Biochemist: The target is the calponin-homology domain of Arabidopsis thaliana Fimbrin-3: DMTDSEIISWANRKVRIMGRKSQIESFKDKSLSSGLFFLDLLWAVEPRVVNWNLVTKGESDDEKRLNATYIVSVARKLGCSVFLLPEDIVEVNQKMILILTASIMYWSL

The starting antibody Fv, with heavy (HC) and light (LC) chains each numbered sequentially, is: VH: QVQLVESGGGLVQPGGSLRLSCAASGFTFSSFHMSWVRQAPGKGLEWVSAIYDSRGRTYYADSVKGRFTISRDNSKNTLYLQMNSLRAEDTAVYYCARPDEDLDSAFAFGVWGQGTLVTVSS VL: QSALTQPASVSGSPGQSITISCTGTSSDNSDYVSVSWYQQHPGKAPKLMIYGDDNRPSGVSNRFSGSKSGNTASLTISGLQAGDEADYYCSSLSKNTVQKVFGTGTKVEIK

Structural biologist: All the structures here are computed models, and the binding outcomes are predictions drawn from them rather than measurements.

Biochemist: The first round is LC V33F, in CDR-L1, where the valine rests against target Gly19. Is predicted binding enhanced?

Structural biologist: No, greatly diminished. The model finds no convincing way to dock the variant. Probably this spot beside the target's loop has too little room for an aromatic ring.

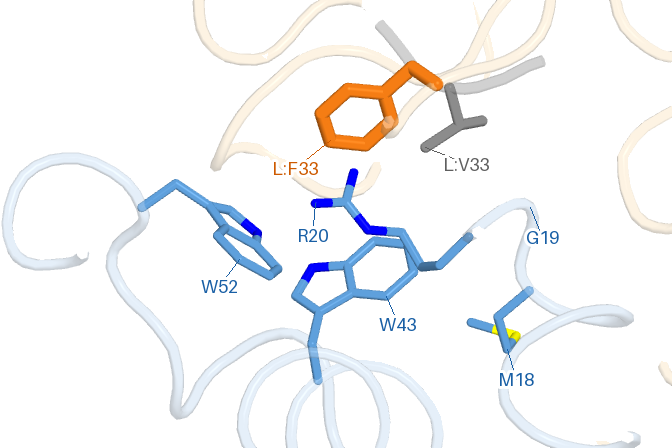
LC V33F near target Met18, Gly19, Arg20, Trp43 and Trp52, with the old side chain gray, the new one orange and target residues blue. In every panel, a dashed line is a polar contact in that particular model; the text follows the consensus of the predictions, so the two can differ.

Biochemist: Next is HC Y52H with LC N96Y. In CDR-H2, Tyr52 contacts target Met18; in CDR-L3, Asn96 lies against target Trp52 and hydrogen-bonds to its backbone. Would dropping this pair mean missing a better binder?

Structural biologist: No, drop it; predicted binding declines steeply, and no reliable complex emerges. Histidine offers methionine less nonpolar surface, and tyrosine may not fit where asparagine did, but either edit could be responsible.

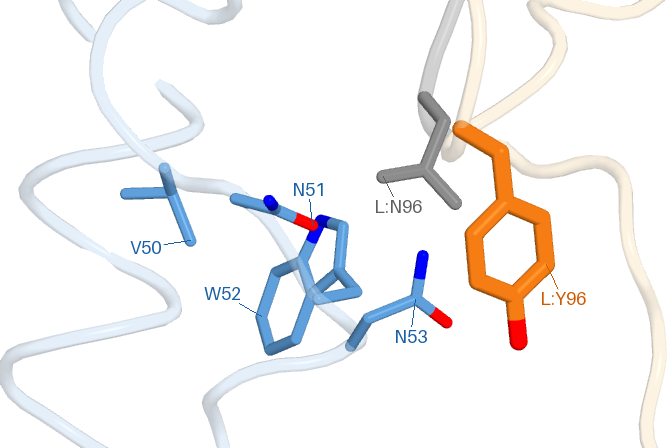
LC N96Y with target Val50, Asn51, Trp52 and Asn53.

Biochemist: LC Lys95, in CDR-L3, lies against target Trp43, Trp52 and the like-charged Arg20, with a backbone hydrogen bond to Trp43. Does LC K95D leave binding intact?

Structural biologist: No, the prediction is severely impaired, and the placement becomes uncertain. Although aspartate complements arginine's charge, I suspect lysine's long, flexible side chain matters more because it can lie along the tryptophan rings.

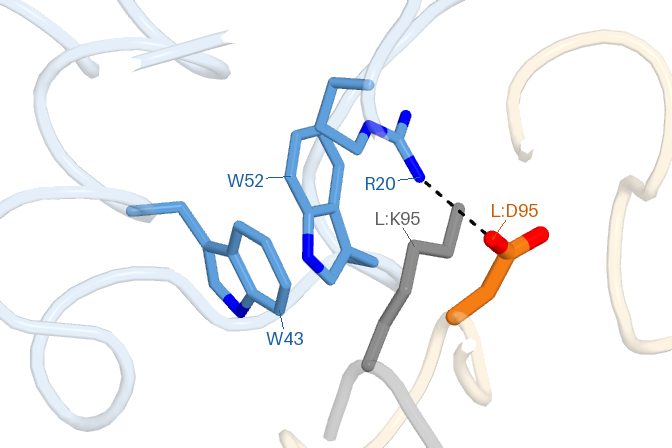
LC K95D with target Arg20, Trp43 and Trp52.

Biochemist: In the same loop, LC Leu93 touches target Trp43. In which direction does LC L93I push binding?

Structural biologist: Nowhere; the prediction stays about level. Isoleucine makes no lasting target contact, while LC Val33 picks up target Arg20, so the changes may offset each other. The working design keeps leucine.

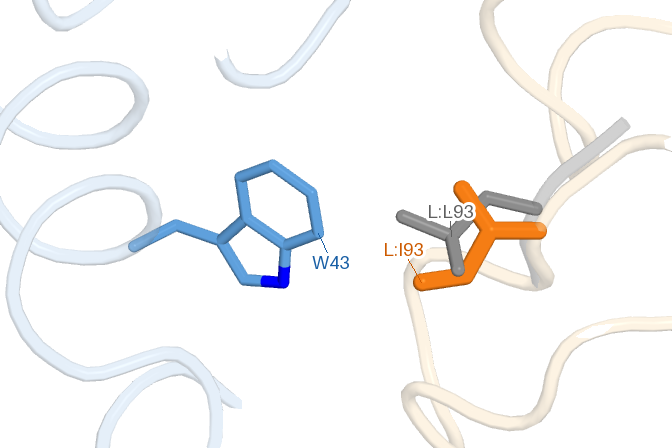
LC L93I with target Trp43.

Biochemist: In CDR-L2, LC Gly52 grazes target Lys21, and LC Asp53 forms a salt bridge with it. Is LC G52Y/D53N a stronger or weaker binder than the working design?

Structural biologist: Much weaker in the model, with no trustworthy docking. Asparagine gives up the charge that pairs with lysine, and tyrosine adds bulk where there was no side chain. I can't separate those possible costs.

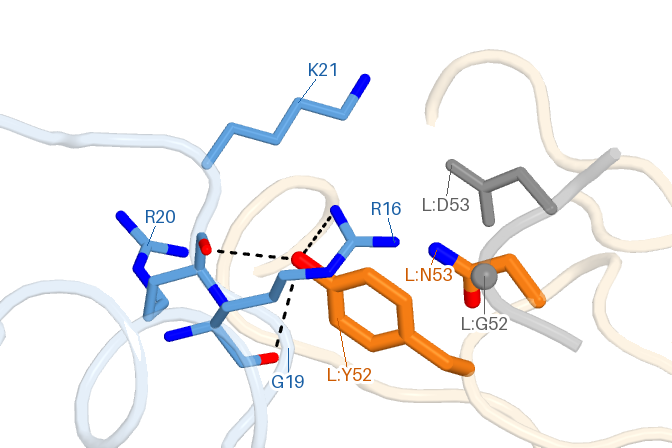
LC G52Y/D53N with target Arg16, Gly19, Arg20 and Lys21.

Biochemist: HC Tyr59, in CDR-H2, leans on target Arg48. Is binding enhanced by HC Y59Q?

Structural biologist: No, it is predicted to diminish. Glutamine holds no steady contact, and HC Asp104 loses its salt bridge to target Arg13. The ring's flat face probably supports the arginine better than an amide does.

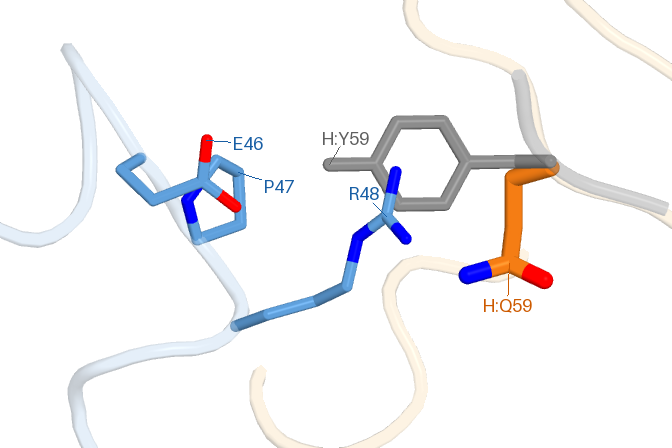
HC Y59Q with target Glu46, Pro47 and Arg48.

Biochemist: Now HC S105A with LC S34Y. The CDR-H3 serine only brushes target Ile17, and the CDR-L1 serine brushes target Gly19. If I discard this pair, do I lose a better binder?

Structural biologist: No, expected binding falls sharply, and the model can't settle on a complex. Tyrosine is the larger change and might crowd Gly19, though this round doesn't isolate it.

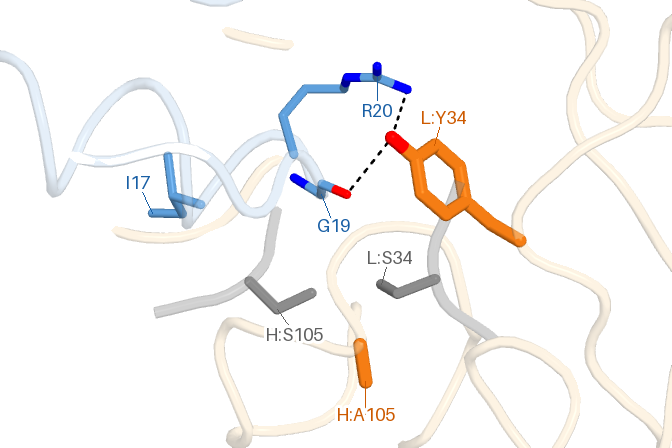
LC S34Y and HC S105A with target Ile17 and Gly19.

Biochemist: Does HC S105E alone, replacing that serine beside target Ile17, leave binding intact?

Structural biologist: Yes, and the prediction improves, so this becomes the working design. Glutamate only skims target Ile17 and Gly19, and HC Arg55 loses its hydrogen bond to the backbone of target Trp107. These contacts don't explain the gain, though a negative charge may suit this arginine- and lysine-rich region.

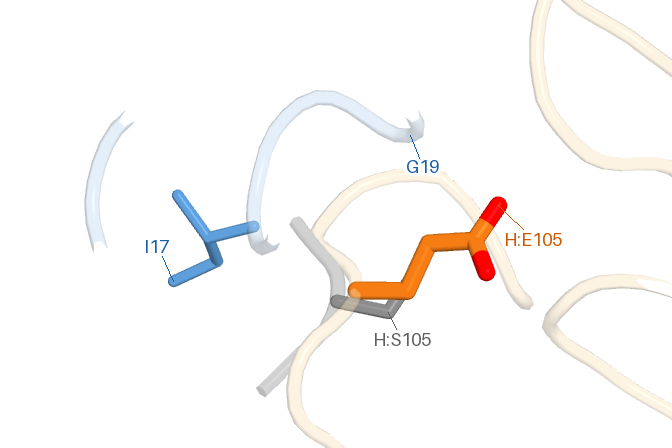
HC S105E with target Ile17 and Gly19.

Biochemist: In this working design, LC Ser34 sits against target Gly19 and hydrogen-bonds to its backbone, including a backbone-to-backbone bond. Which way does LC S34L push binding?

Structural biologist: Far downward in the prediction, leaving no dependable docking. Leucine lacks the hydroxyl, and its bulk may keep the two backbones apart.

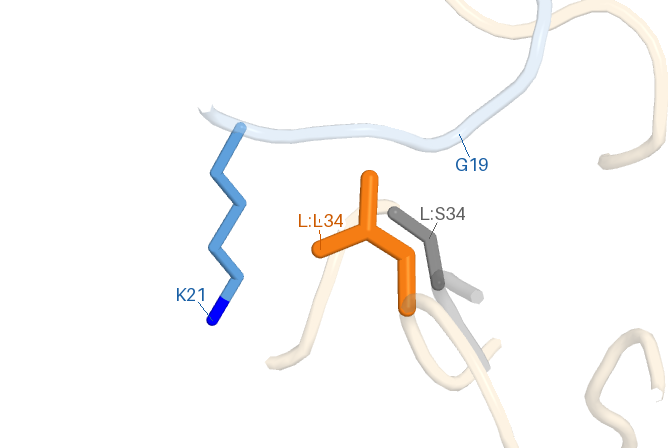
LC S34L with target Gly19 and Lys21.

Biochemist: LC S34R swaps the same Gly19-bonded serine for another polar residue. Stronger or weaker than the working design?

Structural biologist: Far weaker, as modelled, and again the complex is uncertain. Arginine brings positive charge to a positive patch, but size is the likelier common cause, since tyrosine, leucine and arginine are all much bigger than serine.

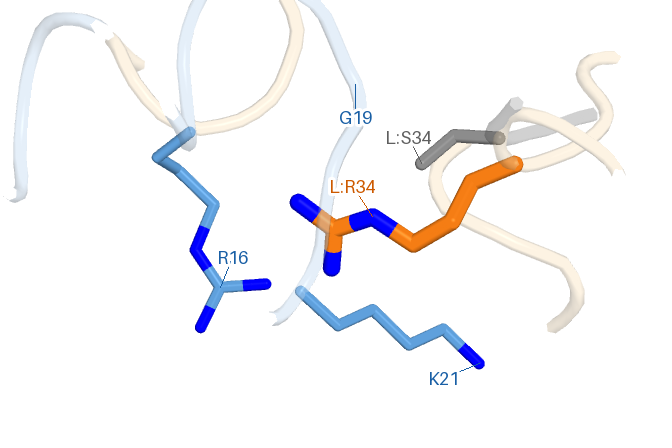
LC S34R with target Arg16, Gly19 and Lys21.

Biochemist: Next is HC S54K with LC S30D. The CDR-H2 serine has no consistent target contact, and the CDR-L1 serine just reaches target Arg20. Does the pair enhance binding?

Structural biologist: Yes, predicted binding is enhanced, and both edits carry forward. LC Asp30 forms a salt bridge with Arg20, while HC Lys54 makes no steady contact. LC Tyr32 gains a backbone-to-backbone bond with target Lys21 and touches target Ser22, and HC Asp104 settles against target Arg13. Some contacts go, including HC Phe107 with target Met18 and LC Lys95 with Arg20. The salt bridge is a plausible cause, but neither edit is tested alone.

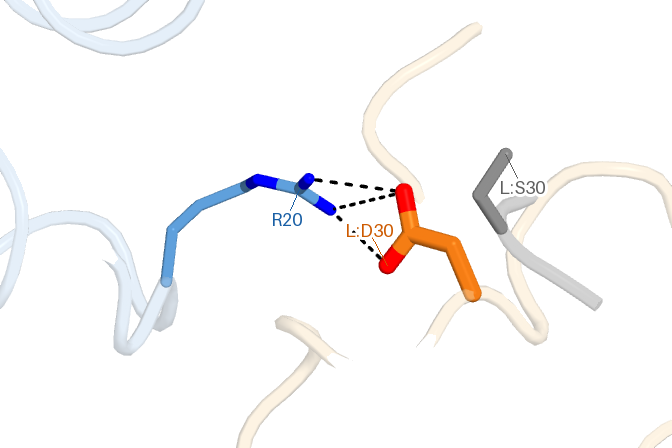
LC S30D with target Arg20.

Biochemist: LC Val98, in CDR-L3, rests on target Pro47. I'm tempted to drop LC V98M. Would I miss a better binder?

Structural biologist: No, computed binding declines. Methionine reaches target Met18 and Trp43 as well as Pro47, but LC Leu93 loses Met18, and LC Lys95 loses its backbone hydrogen bond to target Trp52. The longer side chain seems to gain contacts at its neighbours' expense.

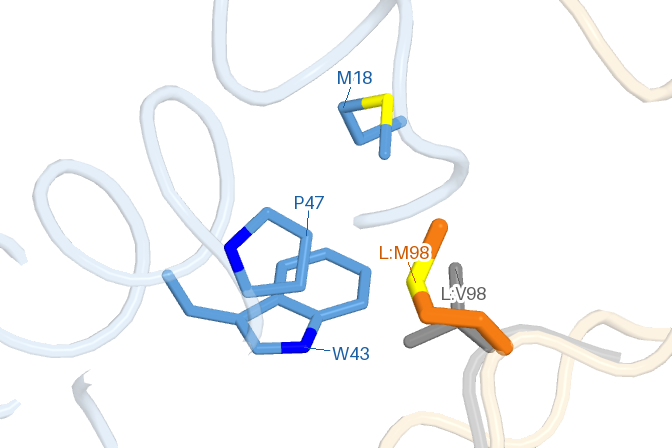
LC V98M with target Met18, Trp43 and Pro47.

Biochemist: LC Val33 now only skims target Gly19, Arg20 and Lys21. Does LC V33T leave binding intact?

Structural biologist: Yes, it improves the prediction and joins the working design. Threonine hydrogen-bonds to Arg20, and LC Val98 gains contact with target Trp43. Unlike phenylalanine, threonine keeps valine's size, which probably lets it add a hydroxyl without crowding the loop.

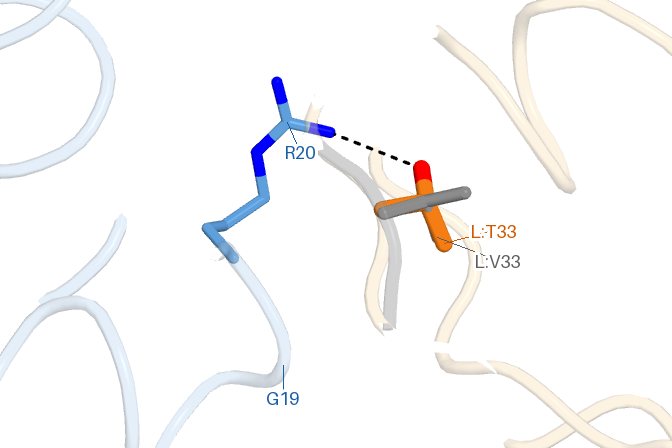
LC V33T with target Gly19 and Arg20.

Biochemist: LC Lys95, still near target Arg20, lies against target Trp43 and Trp52 with backbone hydrogen bonds to both. In which direction does LC K95P push binding?

Structural biologist: Steeply downward in the model, so lysine stays. Proline touches both tryptophans but keeps only the bond to Trp43. LC Asn96 gains contact and a hydrogen bond with Trp52, while LC Val98 loses Trp43. Proline has no backbone NH to donate and may distort the loop; like aspartate, it also lacks lysine's reach.

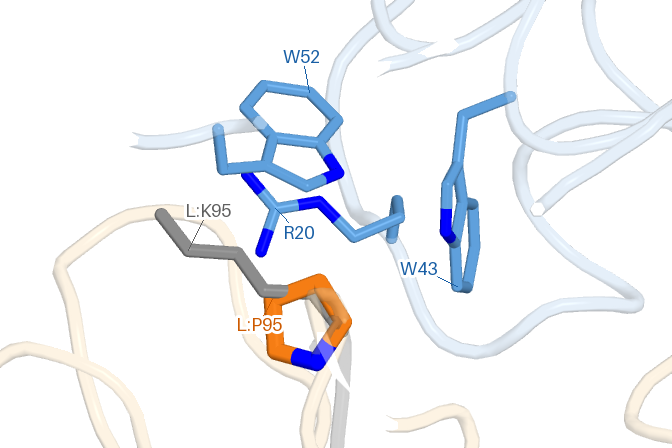
LC K95P with target Arg20, Trp43 and Trp52.

Biochemist: Which design is best overall?

Structural biologist: The one carrying HC S54K/S105E and LC S30D/V33T. It is predicted to bind far better than the start, with a confidently modelled interface: VH: QVQLVESGGGLVQPGGSLRLSCAASGFTFSSFHMSWVRQAPGKGLEWVSAIYDKRGRTYYADSVKGRFTISRDNSKNTLYLQMNSLRAEDTAVYYCARPDEDLDEAFAFGVWGQGTLVTVSS VL: QSALTQPASVSGSPGQSITISCTGTSSDNDDYTSVSWYQQHPGKAPKLMIYGDDNRPSGVSNRFSGSKSGNTASLTISGLQAGDEADYYCSSLSKNTVQKVFGTGTKVEIK

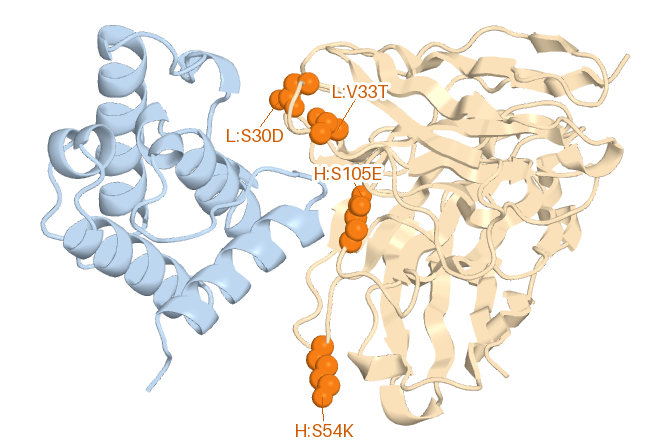
The whole final complex, with the target pale blue, the binder pale orange and side chains that differ from the start as orange spheres.

Biochemist: So what does this target want from a binder?

Structural biologist: The predictions favor acidic and small polar side chains facing its basic stretch from Arg13 to Lys21. HC Asp104 pairs with target Arg16, LC Asp30 with Arg20, and LC Asp53 with Lys21. LC Thr33 adds a hydrogen bond to Arg20, and glutamate is preferred at HC 105 despite little direct contact. Backbone bonds from HC Ala106, LC Ser34 and LC Tyr32 hold target Ile17, Gly19 and Lys21, respectively.

On the nonpolar surface, the models favor keeping HC Tyr52 and LC Leu93 against target Met18, a compact LC Val98 against target Trp43 and Pro47, and the long LC Lys95 across target Trp43 and Trp52. They argue against bulk at LC 33 or 34, methionine at LC 98, glutamine at HC 59, and aspartate or proline at LC 95, even though lysine there sits near a like charge.